# Mutating a nanobody against an integron gene cassette protein

The target was a bacterial integron gene cassette protein, or possibly one domain of it: MKSIQQETLEVLIRDQALRECRAVRVEGGWCLEGRIGLGWRPVRSRREAVRVWRSLTAVERFCVSVGLKTLTVEL

The starting binder was a nanobody (VHH): DVQLVESGGGLVQAGGSLRLSCAASGFTFSDYEMYWGRQAPGKGREWVSGIDDDSSIIAYASSVKGRFTISRDNAKNTLYLQMNNLKPEDTALYYCAKGVPSKGDITPDNDYYYWGQGTQVTVSS

Modelled complex:
Amino acid sequence: MKSIQQETLEVLIRDQALRECRAVRVEGGWCLEGRIGLGWRPVRSRREAVRVWRSLTAVERFCVSVGLKTLTVEL
Amino acid sequence: DVQLVESGGGLVQAGGSLRLSCAASGFTFSDYEMYWGRQAPGKGREWVSGIDDDSSIIAYASSVKGRFTISRDNAKNTLYLQMNNLKPEDTALYYCAKGVPSKGDITPDNDYYYWGQGTQVTVSS
């Protein structure tokens, strides 16, 4: 599966490589997807193939922590 | 050692055309997405176009769609950008980038995001 490890996001943002970022509604909450080049890639953790945040507030806090300035929410 | 060398830039009048080339070495070119980006003076980098490993997936920024054509020749380890109907706002340093692996995850351990030094494109009105 083509994904972005969450630890990589801060570097991608710092280097201006992340074109777009979106939160997408999924079972159990929200997943985060990033677009670096051609397609959307879900964000994963070391333990989860696709990390799911339980709320948009949690997504927002994470996005701020990695330096993201804008986020699209797809309901 | 990864090396990306852009060429083909120059001065051109509005409405004109240029073809940029990017010669790649030091990595397996055919395994990676490749991108063109540009940076105008005093502005951040702008992603312009990208192409998958076998050219089956191609994307453009809205500002250049219909005017620019990206292509690659994996046998020659070369990335191209055909730029037609150039406008003064296209003036920028154009650079190619070794992108993400076409297969597998994007991880902190991957050696991706290598940008060339760029080639200047100047479009006069």
């Amino acid at each position: 599966m083509k994904s972005i490890q969450q630890e990589t996001l801060e570097v991608l943002i710092r280097d201006q490589a992340l074109r777009e970022c979106r939160a997408v509604r999924v079972e159990g909450g929200w997943c985060l997807e990033g677009r670096i080049g051609l397609g959307w890639r879900p964000v994963r953790s070391r333990r989860e193939a696709v990390r799911v945040w339980r709320s948009l507030t949690a997504v927002e806090r994470f996005c701020v922590s990695v330096g993201l300035k804008t986020l699209t929410v797809e309901l | 050692d990864v090396q990306l060398v852009e060429s083909g830039g120059g001065l051109v009048q509005a409405g004109g055309s240029l073809r940029l080339s990017c010669a790649a070495s030091g990595f397996t070119f055919s395994d990676y997405e490749m991108y063109w980006g540009r940076q105008a003076p005093g502005k951040g980098r702008e992603w312009v176009s990208g192409i998958d490993d076998d050219s089956s997936i191609i994307a453009y920024a809205s500002s250049v769609k219909g005017r620019f054509t990206i292509s690659r020749d994996n046998a020659k380890n070369t990335l191209y950008l055909q730029m037609n109907n150039l406008k003064p706002e296209d003036t920028a340093l154009y650079y190619c980038a070794k992108g993400v692996p076409s297969k597998g995850d994007i991880t902190p351990d991957n050696d991706y995001y290598y940008w060339g030094q760029g080639t200047q494109v100047t479009v006069s009105s």

All structures and binding outcomes described here were computed, and none was measured. Residues are numbered sequentially along each chain, without an antibody numbering scheme.

The site included the target's N-terminal loop (M1 to Q5), a helical stretch (E7 to D15), A17, a loop from I36 to G39, and the strand residues R19, R41 and R44. The nanobody approached mainly through CDR3, its third binding loop. There, I106 formed backbone-to-backbone hydrogen bonds with target S3 and Q5, while D105 made a salt bridge to target R44. In CDR1, E33 paired with target R41, and in CDR2, I57 rested against target L38.

Each variant was made from the best design so far, the current lead, and compared with it. All mutations were in the binder.

## 1. S102→E/T107→L

This variant ranked lower than the starting design. In CDR3, S102 had made a backbone hydrogen bond to target K2, and T107 had rested against target Q5. The variant could not be placed reliably on the target, so it was unclear whether the added charge or the larger hydrophobic side chain was responsible.

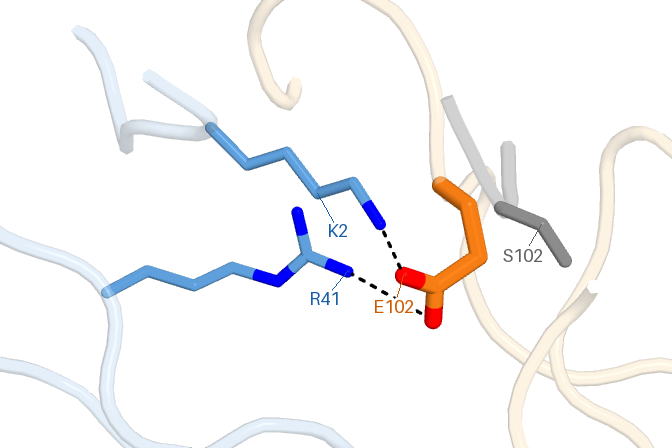
S102→E is shown near target K2 and R41, with the old side chain gray, the new one orange and target residues blue. Only one of the repeated predictions is pictured each time, with dashes for its possible hydrogen bonds; the discussion ignores those that don't recur across predictions.

## 2. I51→Q/I106→E

These mutations were predicted to weaken binding. I51 in CDR2 had only grazed target L38, but I106 had nestled among target I4, I36 and R41. No dependable structure emerged. A plausible cost was putting a charged group, which prefers water, into largely hydrophobic surroundings, although the change at 51 may also have mattered.

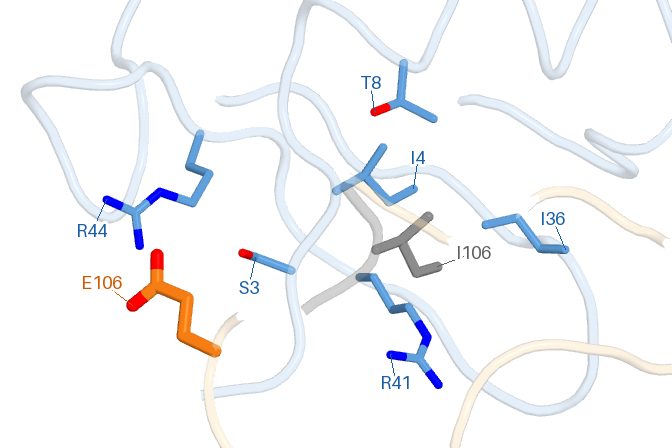
I106→E is laid onto the earlier pose among target S3, I4, T8, I36, R41 and R44.

## 3. I57→V/I106→Y/Y113→V

The variant ranked about level with the starting design, which remained the current lead. V57 preserved the contact with target L38. Y106 lay against target S3 but lacked the isoleucine's backbone bonds and hydrophobic contacts, while V113 in CDR3 kept target A17 and lost I36. Elsewhere, binder Y35 gained contact with target I36, and binder D105 lost its bond to the target S3 backbone. The contacts did not explain why these losses cost so little.

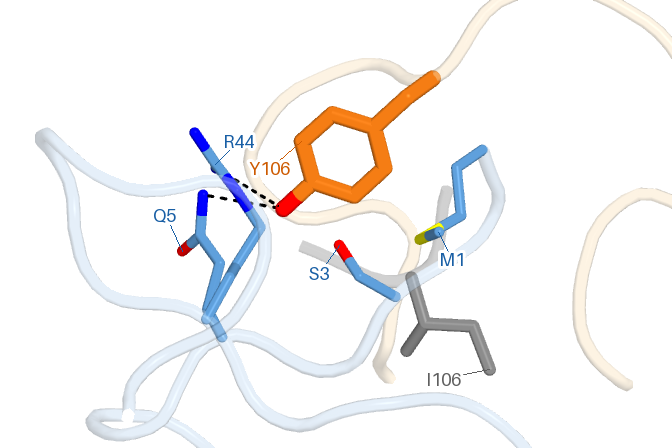
I106→Y is shown near target M1, S3, Q5 and R44, with the old binder laid onto the new pose.

## 4. D111→W/Y112→R

This CDR3 pair came out far ahead in the prediction and became the current lead. D111 had made no steady contact, whereas W111 spread across target T8, V11, L12, D15 and A17. R112 gave up the tyrosine's contact with target T8 and just reached D15.

Binder I106 gained a backbone hydrogen bond to target T8. Binder W47 lost contact with target R19, as did binder Y113 with A17 and binder D105 with the S3 backbone. Covering the hydrophobic V11 and L12 of the target with an aromatic ring probably outweighed those losses, though neither mutation was tested alone.

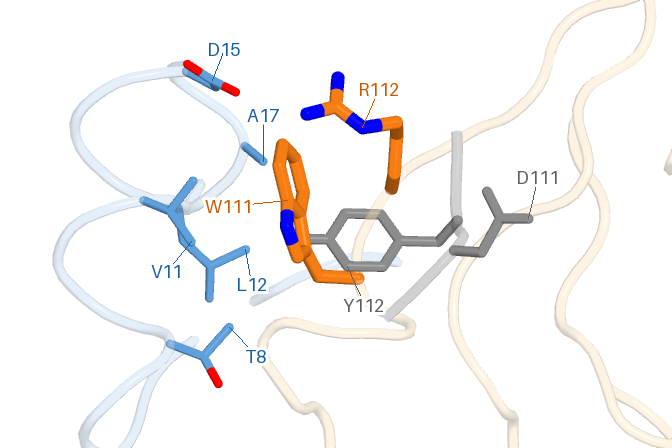
D111→W/Y112→R is shown beside target T8, V11, L12, D15 and A17, with the old binder laid onto the new pose.

## 5. E33→R/S102→Q

The result was expected to be a far weaker binder than the current lead. E33 had touched target L38, hydrogen-bonded to its backbone and formed a salt bridge with R41, while binder S102 had bonded to target K2. The new arrangement was uncertain, but putting a positive charge beside target R41 could have replaced attraction with repulsion.

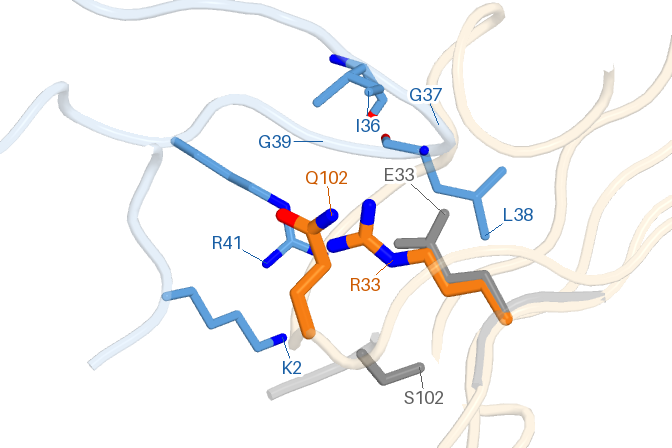
E33→R/S102→Q is laid onto the earlier pose near target K2, I36 to G39 and R41.

## 6. E33→L/D52→V

This variant ranked far lower and had no reliable bound structure. Leucine could offer neither E33's hydrogen bond to target L38 nor its salt bridge to R41. D52 in CDR2 had only brushed target L38, so the loss of polar contacts at 33 seemed the likelier cause, although valine might also have disturbed CDR2.

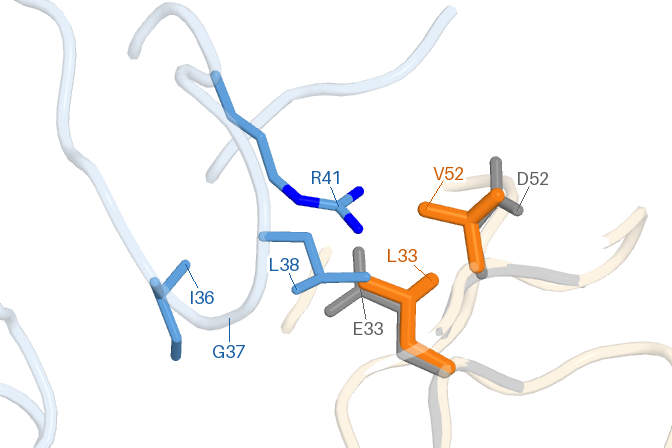
E33→L/D52→V is laid onto the earlier pose beside target I36, G37, L38 and R41.

## 7. S102→L/D105→S/D109→E

Predicted binding was essentially unchanged, and the mutations were not kept. L102 lost the backbone bond to target K2. S105 still hydrogen-bonded to target S3 but lacked the salt bridge to R44, and binder position 109 made no lasting contact in either form. Binder Y113 also lost a bond to the target G37 backbone. Gains elsewhere, including a backbone bond between binder G104 and target S3, may have compensated. The salt bridge appeared dispensable in this setting.

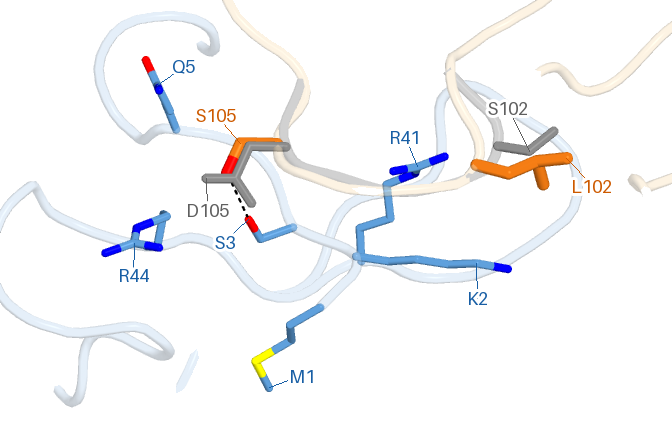
S102→L/D105→S is shown with target M1, K2, S3, Q5, R41 and R44.

## 8. T107→V/Y113→H

The pair came out behind in the prediction. Valine, similar to threonine in shape, maintained contact with target Q5. The shorter H113 lost the tyrosine's hydrogen bond to the target G37 backbone and only skimmed I36. Binder P108 also slipped away from target E7 and T8. A new contact between framework W47 and target L38 apparently did not make up the difference.

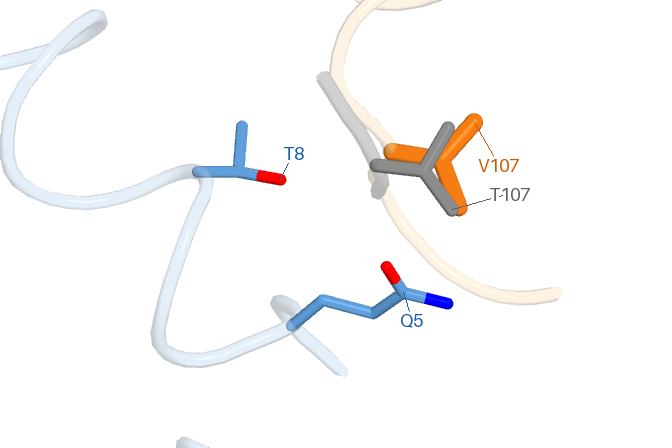
T107→V is shown beside target Q5 and T8.

## 9. K103→E/P108→G

These CDR3 mutations were predicted to weaken binding. Position 103 stayed at the fringe of target K2, despite now carrying the opposite charge. P108 had rested on target E7 and T8, whereas glycine hardly reached T8. Binder I106 and W111 also lost contacts with T8, and binder E33 lost its salt bridge, though Y35 and Y113 gained contacts with target L38 and I36, respectively. Replacing rigid proline with flexible glycine may have loosened the loop.

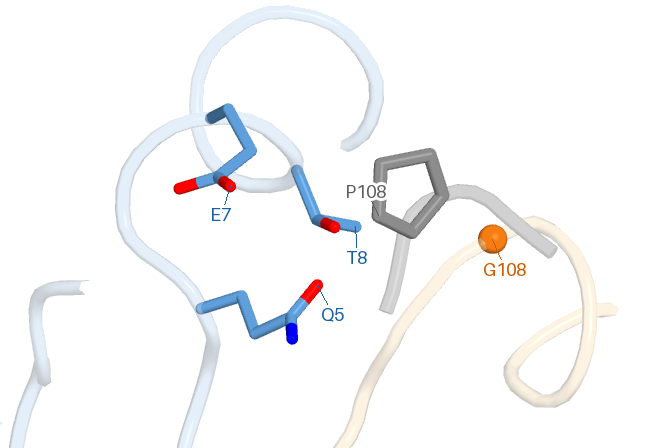
P108→G is shown near target Q5, E7 and T8.

## 10. Y35→N/T107→L

This combination ranked far lower, with no trustworthy placement on the target. Y35 in CDR1 had lightly touched target G37 and L38, and binder T107 had lain against target Q5. Such modest contacts did not explain so large a drop. T107→L had now appeared in two unfavorable variants, which cast suspicion on it without isolating it.

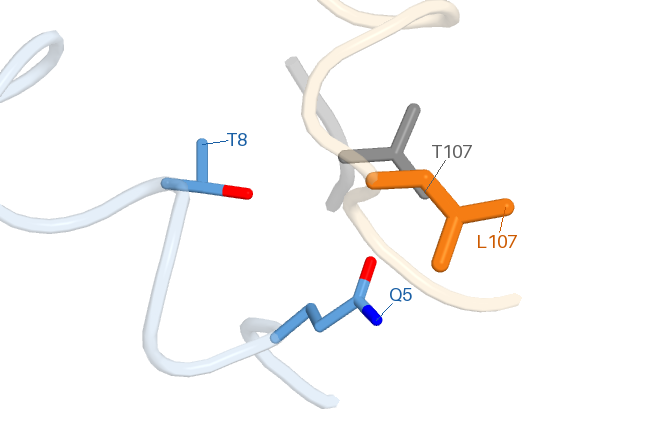
T107→L is shown next to target Q5 and T8.

## 11. D105→S/I106→T/Y113→F

The prediction put this variant far behind and left its binding geometry unresolved. D105→S removed the charge that had paired with target R44, but variant 7 had tolerated that. Likelier costs were threonine's smaller hydrophobic surface where I106 had met target I4 and R41, and phenylalanine's lack of a hydroxyl where Y113 had bonded to target G37.

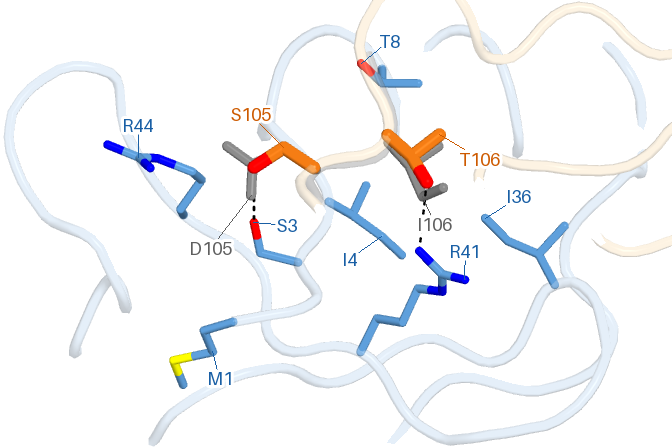
D105→S/I106→T is shown among target S3, I4, T8, I36, R41 and R44.

## 12. S102→Q/T107→F

Together these mutations were predicted to weaken binding greatly. S102 had made its backbone bond to target K2, and T107 had contacted target Q5, but their replacements could not be located with confidence. Both were larger and might have distorted the stretch of CDR3 that followed the target's N-terminus. Size alone was a poor explanation at 102, where leucine had been tolerated.

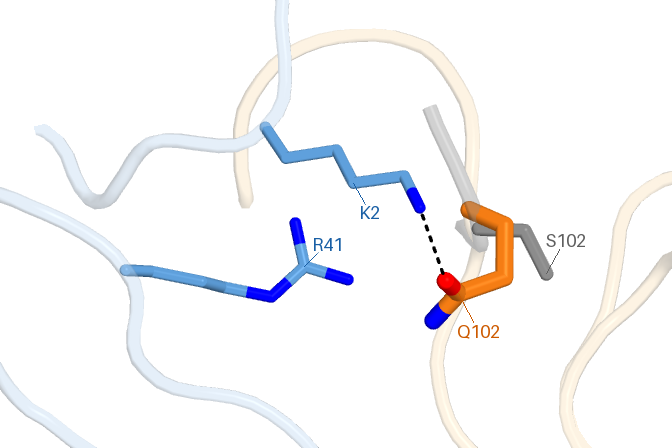
S102→Q is shown near target K2 and R41.

## 13. K103→G/D105→N

This variant ranked higher and became the current lead, carrying W111 and R112 forward. N105 lost the salt bridge but still touched target R44, kept a hydrogen bond to S3 and added bonds to Q5, including its backbone. Unlike aspartate, an asparagine side chain can donate hydrogen bonds as well as accept them, which may have suited this polar segment.

G103, like the lysine, had only marginal contact, but its flexibility may have helped binder G104 form a backbone bond with target S3. Binder Y113 switched its hydrogen bond from the target G37 backbone to that of I36, while binder T107 and P108 drew away from target Q5 and E7, respectively.

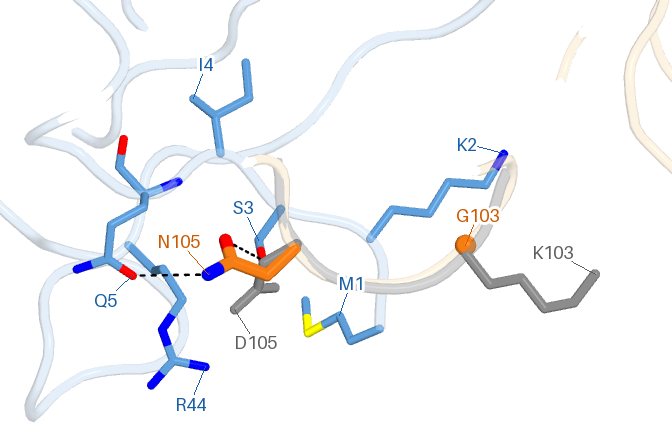
K103→G/D105→N is shown alongside target M1 to Q5 and R44.

## 14. I51→L/Y113→R

Against the new current lead, this variant came out far behind in the prediction. I51 had been peripheral to target L38, whereas Y113 had bonded to the target I36 backbone. Flexible, positive arginine may have been a poor substitute at a site already rich in arginines, but there was no reliable complex in which to check.

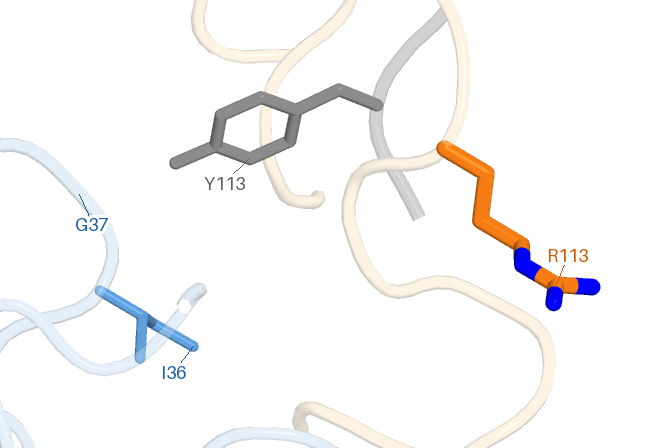
Y113→R is shown beside target I36 and G37.

## 15. G50→F/I106→Y

The variant was expected to be a much weaker binder, and its position on the target was uncertain. G50 in CDR2 had scarcely met target L38, while I106 had fitted against target I4, I36 and R41. Because I106→Y had been tolerated in variant 3, crowding by the new ring at 50 was a reasonable suspect. Tyrosine might also have fitted less well in the altered CDR3.

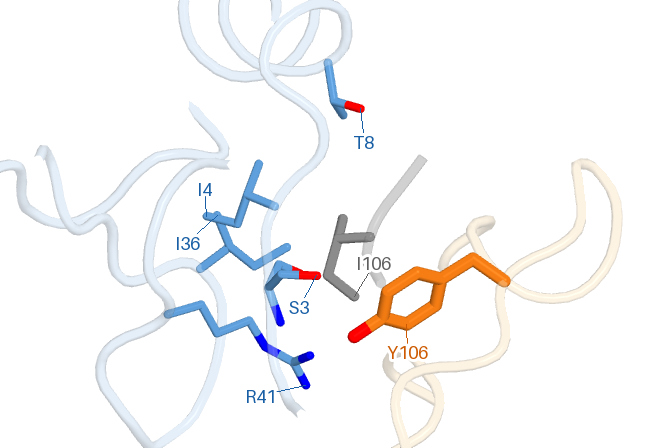
I106→Y is laid onto the earlier pose among target S3, I4, T8, I36 and R41.

## 16. I51→T/I57→R

These CDR2 mutations ranked far lower and yielded no convincing complex. I57 had leaned against target L38, with I51 at the edge of that contact. Valine at 57 had preserved the contact earlier, so a long, charged arginine may have been mismatched to this hydrophobic partner. Threonine at 51 could also have unsettled the nanobody's own packing.

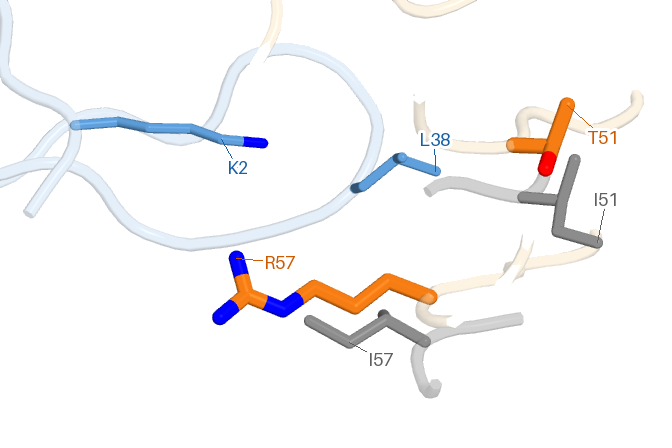
I51→T/I57→R is shown with target K2 and L38.

## 17. S102→Q/N105→F

The pair was predicted to weaken binding sharply. S102 had bonded to target K2, and N105 to target S3 and Q5. The new contacts could not be established, but phenylalanine lacks the hydrogen-bonding groups shared by aspartate, serine and asparagine, all of which had been accommodated at 105. S102→Q had accompanied other steep drops and could also have contributed.

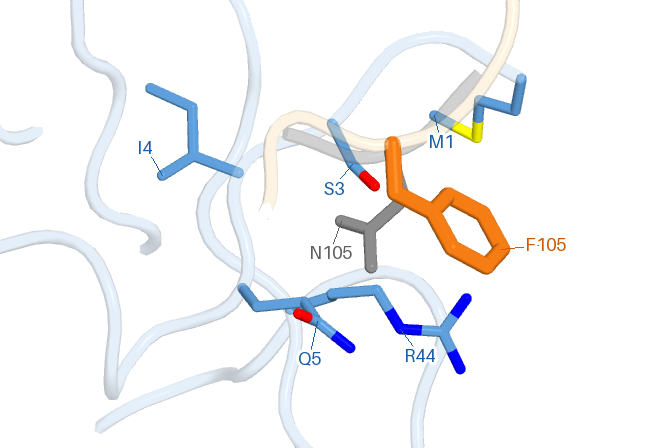
N105→F is shown near target M1, S3, I4, Q5 and R44.

## 18. E33→Q/T107→H

This variant ranked far lower, without a well-defined bound arrangement. In the current lead, E33 touched target L38 and bonded to its backbone, while T107 only brushed target Q5 and T8. Glutamine kept glutamate's size but removed its charge, which may have mattered near target R41. Histidine was an equally possible cause, since every variant altered at 107 had fallen behind.

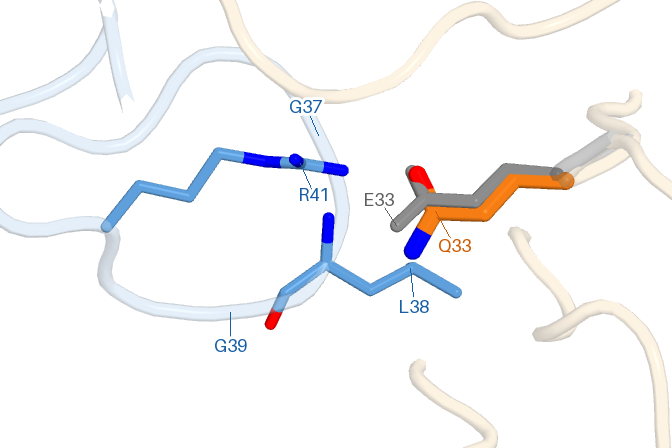
E33→Q is laid onto the earlier pose beside target G37, L38, G39 and R41.

## 19. V100→P/P108→D/W111→F

These CDR3 mutations were predicted to strengthen binding and were kept. P100 retained valine's contact with target I36 and may have stiffened the loop. Where P108 had simply rested against target T8, D108 hydrogen-bonded to it through both backbone and side chain. The smaller F111 released target T8 but still covered V11, L12, D15 and A17.

Binder I106 lost its bond to target T8, while binder Y35 gained one to the target L38 backbone and binder Y113 gained one to target R19. Giving T8 a polar partner while keeping its hydrophobic neighbors covered may have helped, though the three contributions could not be separated.

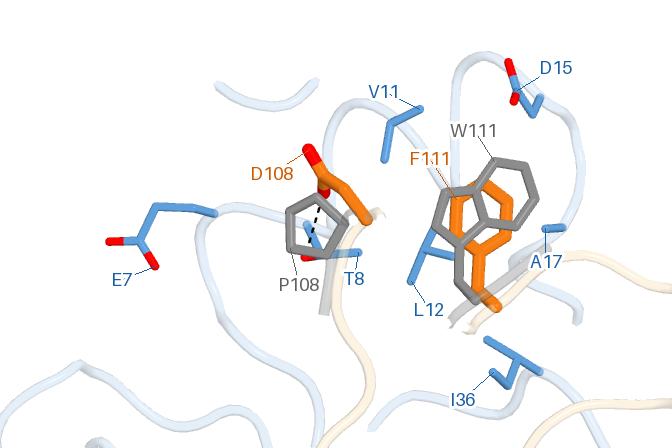
P108→D/W111→F is shown with target E7, T8, V11, L12, D15, A17 and I36.

## What the predictions favored

Variant 19 was the best design overall and ranked far higher than the start. Its net mutations were V100→P/K103→G/D105→N/P108→D/D111→F/Y112→R.

Its sequence was: DVQLVESGGGLVQAGGSLRLSCAASGFTFSDYEMYWGRQAPGKGREWVSGIDDDSSIIAYASSVKGRFTISRDNAKNTLYLQMNNLKPEDTALYYCAKGPPSGGNITDDNFRYYWGQGTQVTVSS

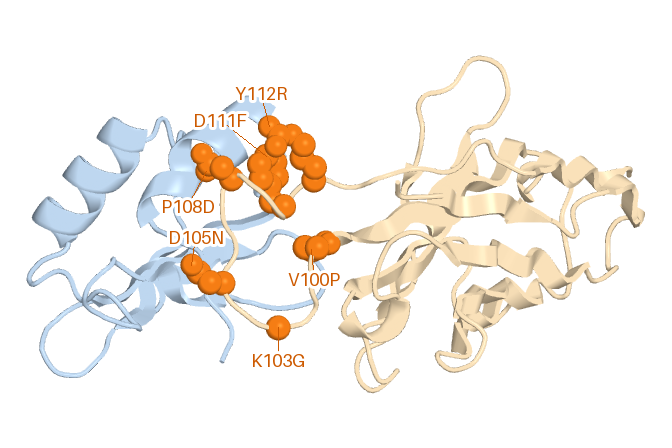
The whole final complex is shown with the target pale blue, the binder pale orange and side chains that differ from the start as orange spheres.

Because mutations were always combined, preferences at single positions remained inferences. At the target helix, the predictions favored an aromatic binder residue at 111 over V11 and L12. In the final model it was flanked by polar partners, with binder D108 bonding to target T8 and binder R112 forming a salt bridge with target D15.

Along the target's N-terminus, they favored backbone pairing through binder G104 and I106, a small hydrogen-bonding side chain at 105 and a hydrophobic one at 106. Asparagine at 105, together with glycine at 103, fared best. Around target I36 to L38, they favored keeping the binder's acidic E33, nonpolar residues at 57 and 100, and tyrosines at 35 and 113 that could bond to the target backbone.

The changes to avoid, on these predictions, were removing or reversing the charge at 33, adding charge at 57 or 106, placing large rings at 50 or 105, and putting glycine at 108 or glutamine at 102. Every variant that replaced binder I51 or T107 also ranked lower, so even a residue with little target contact was not necessarily free to change.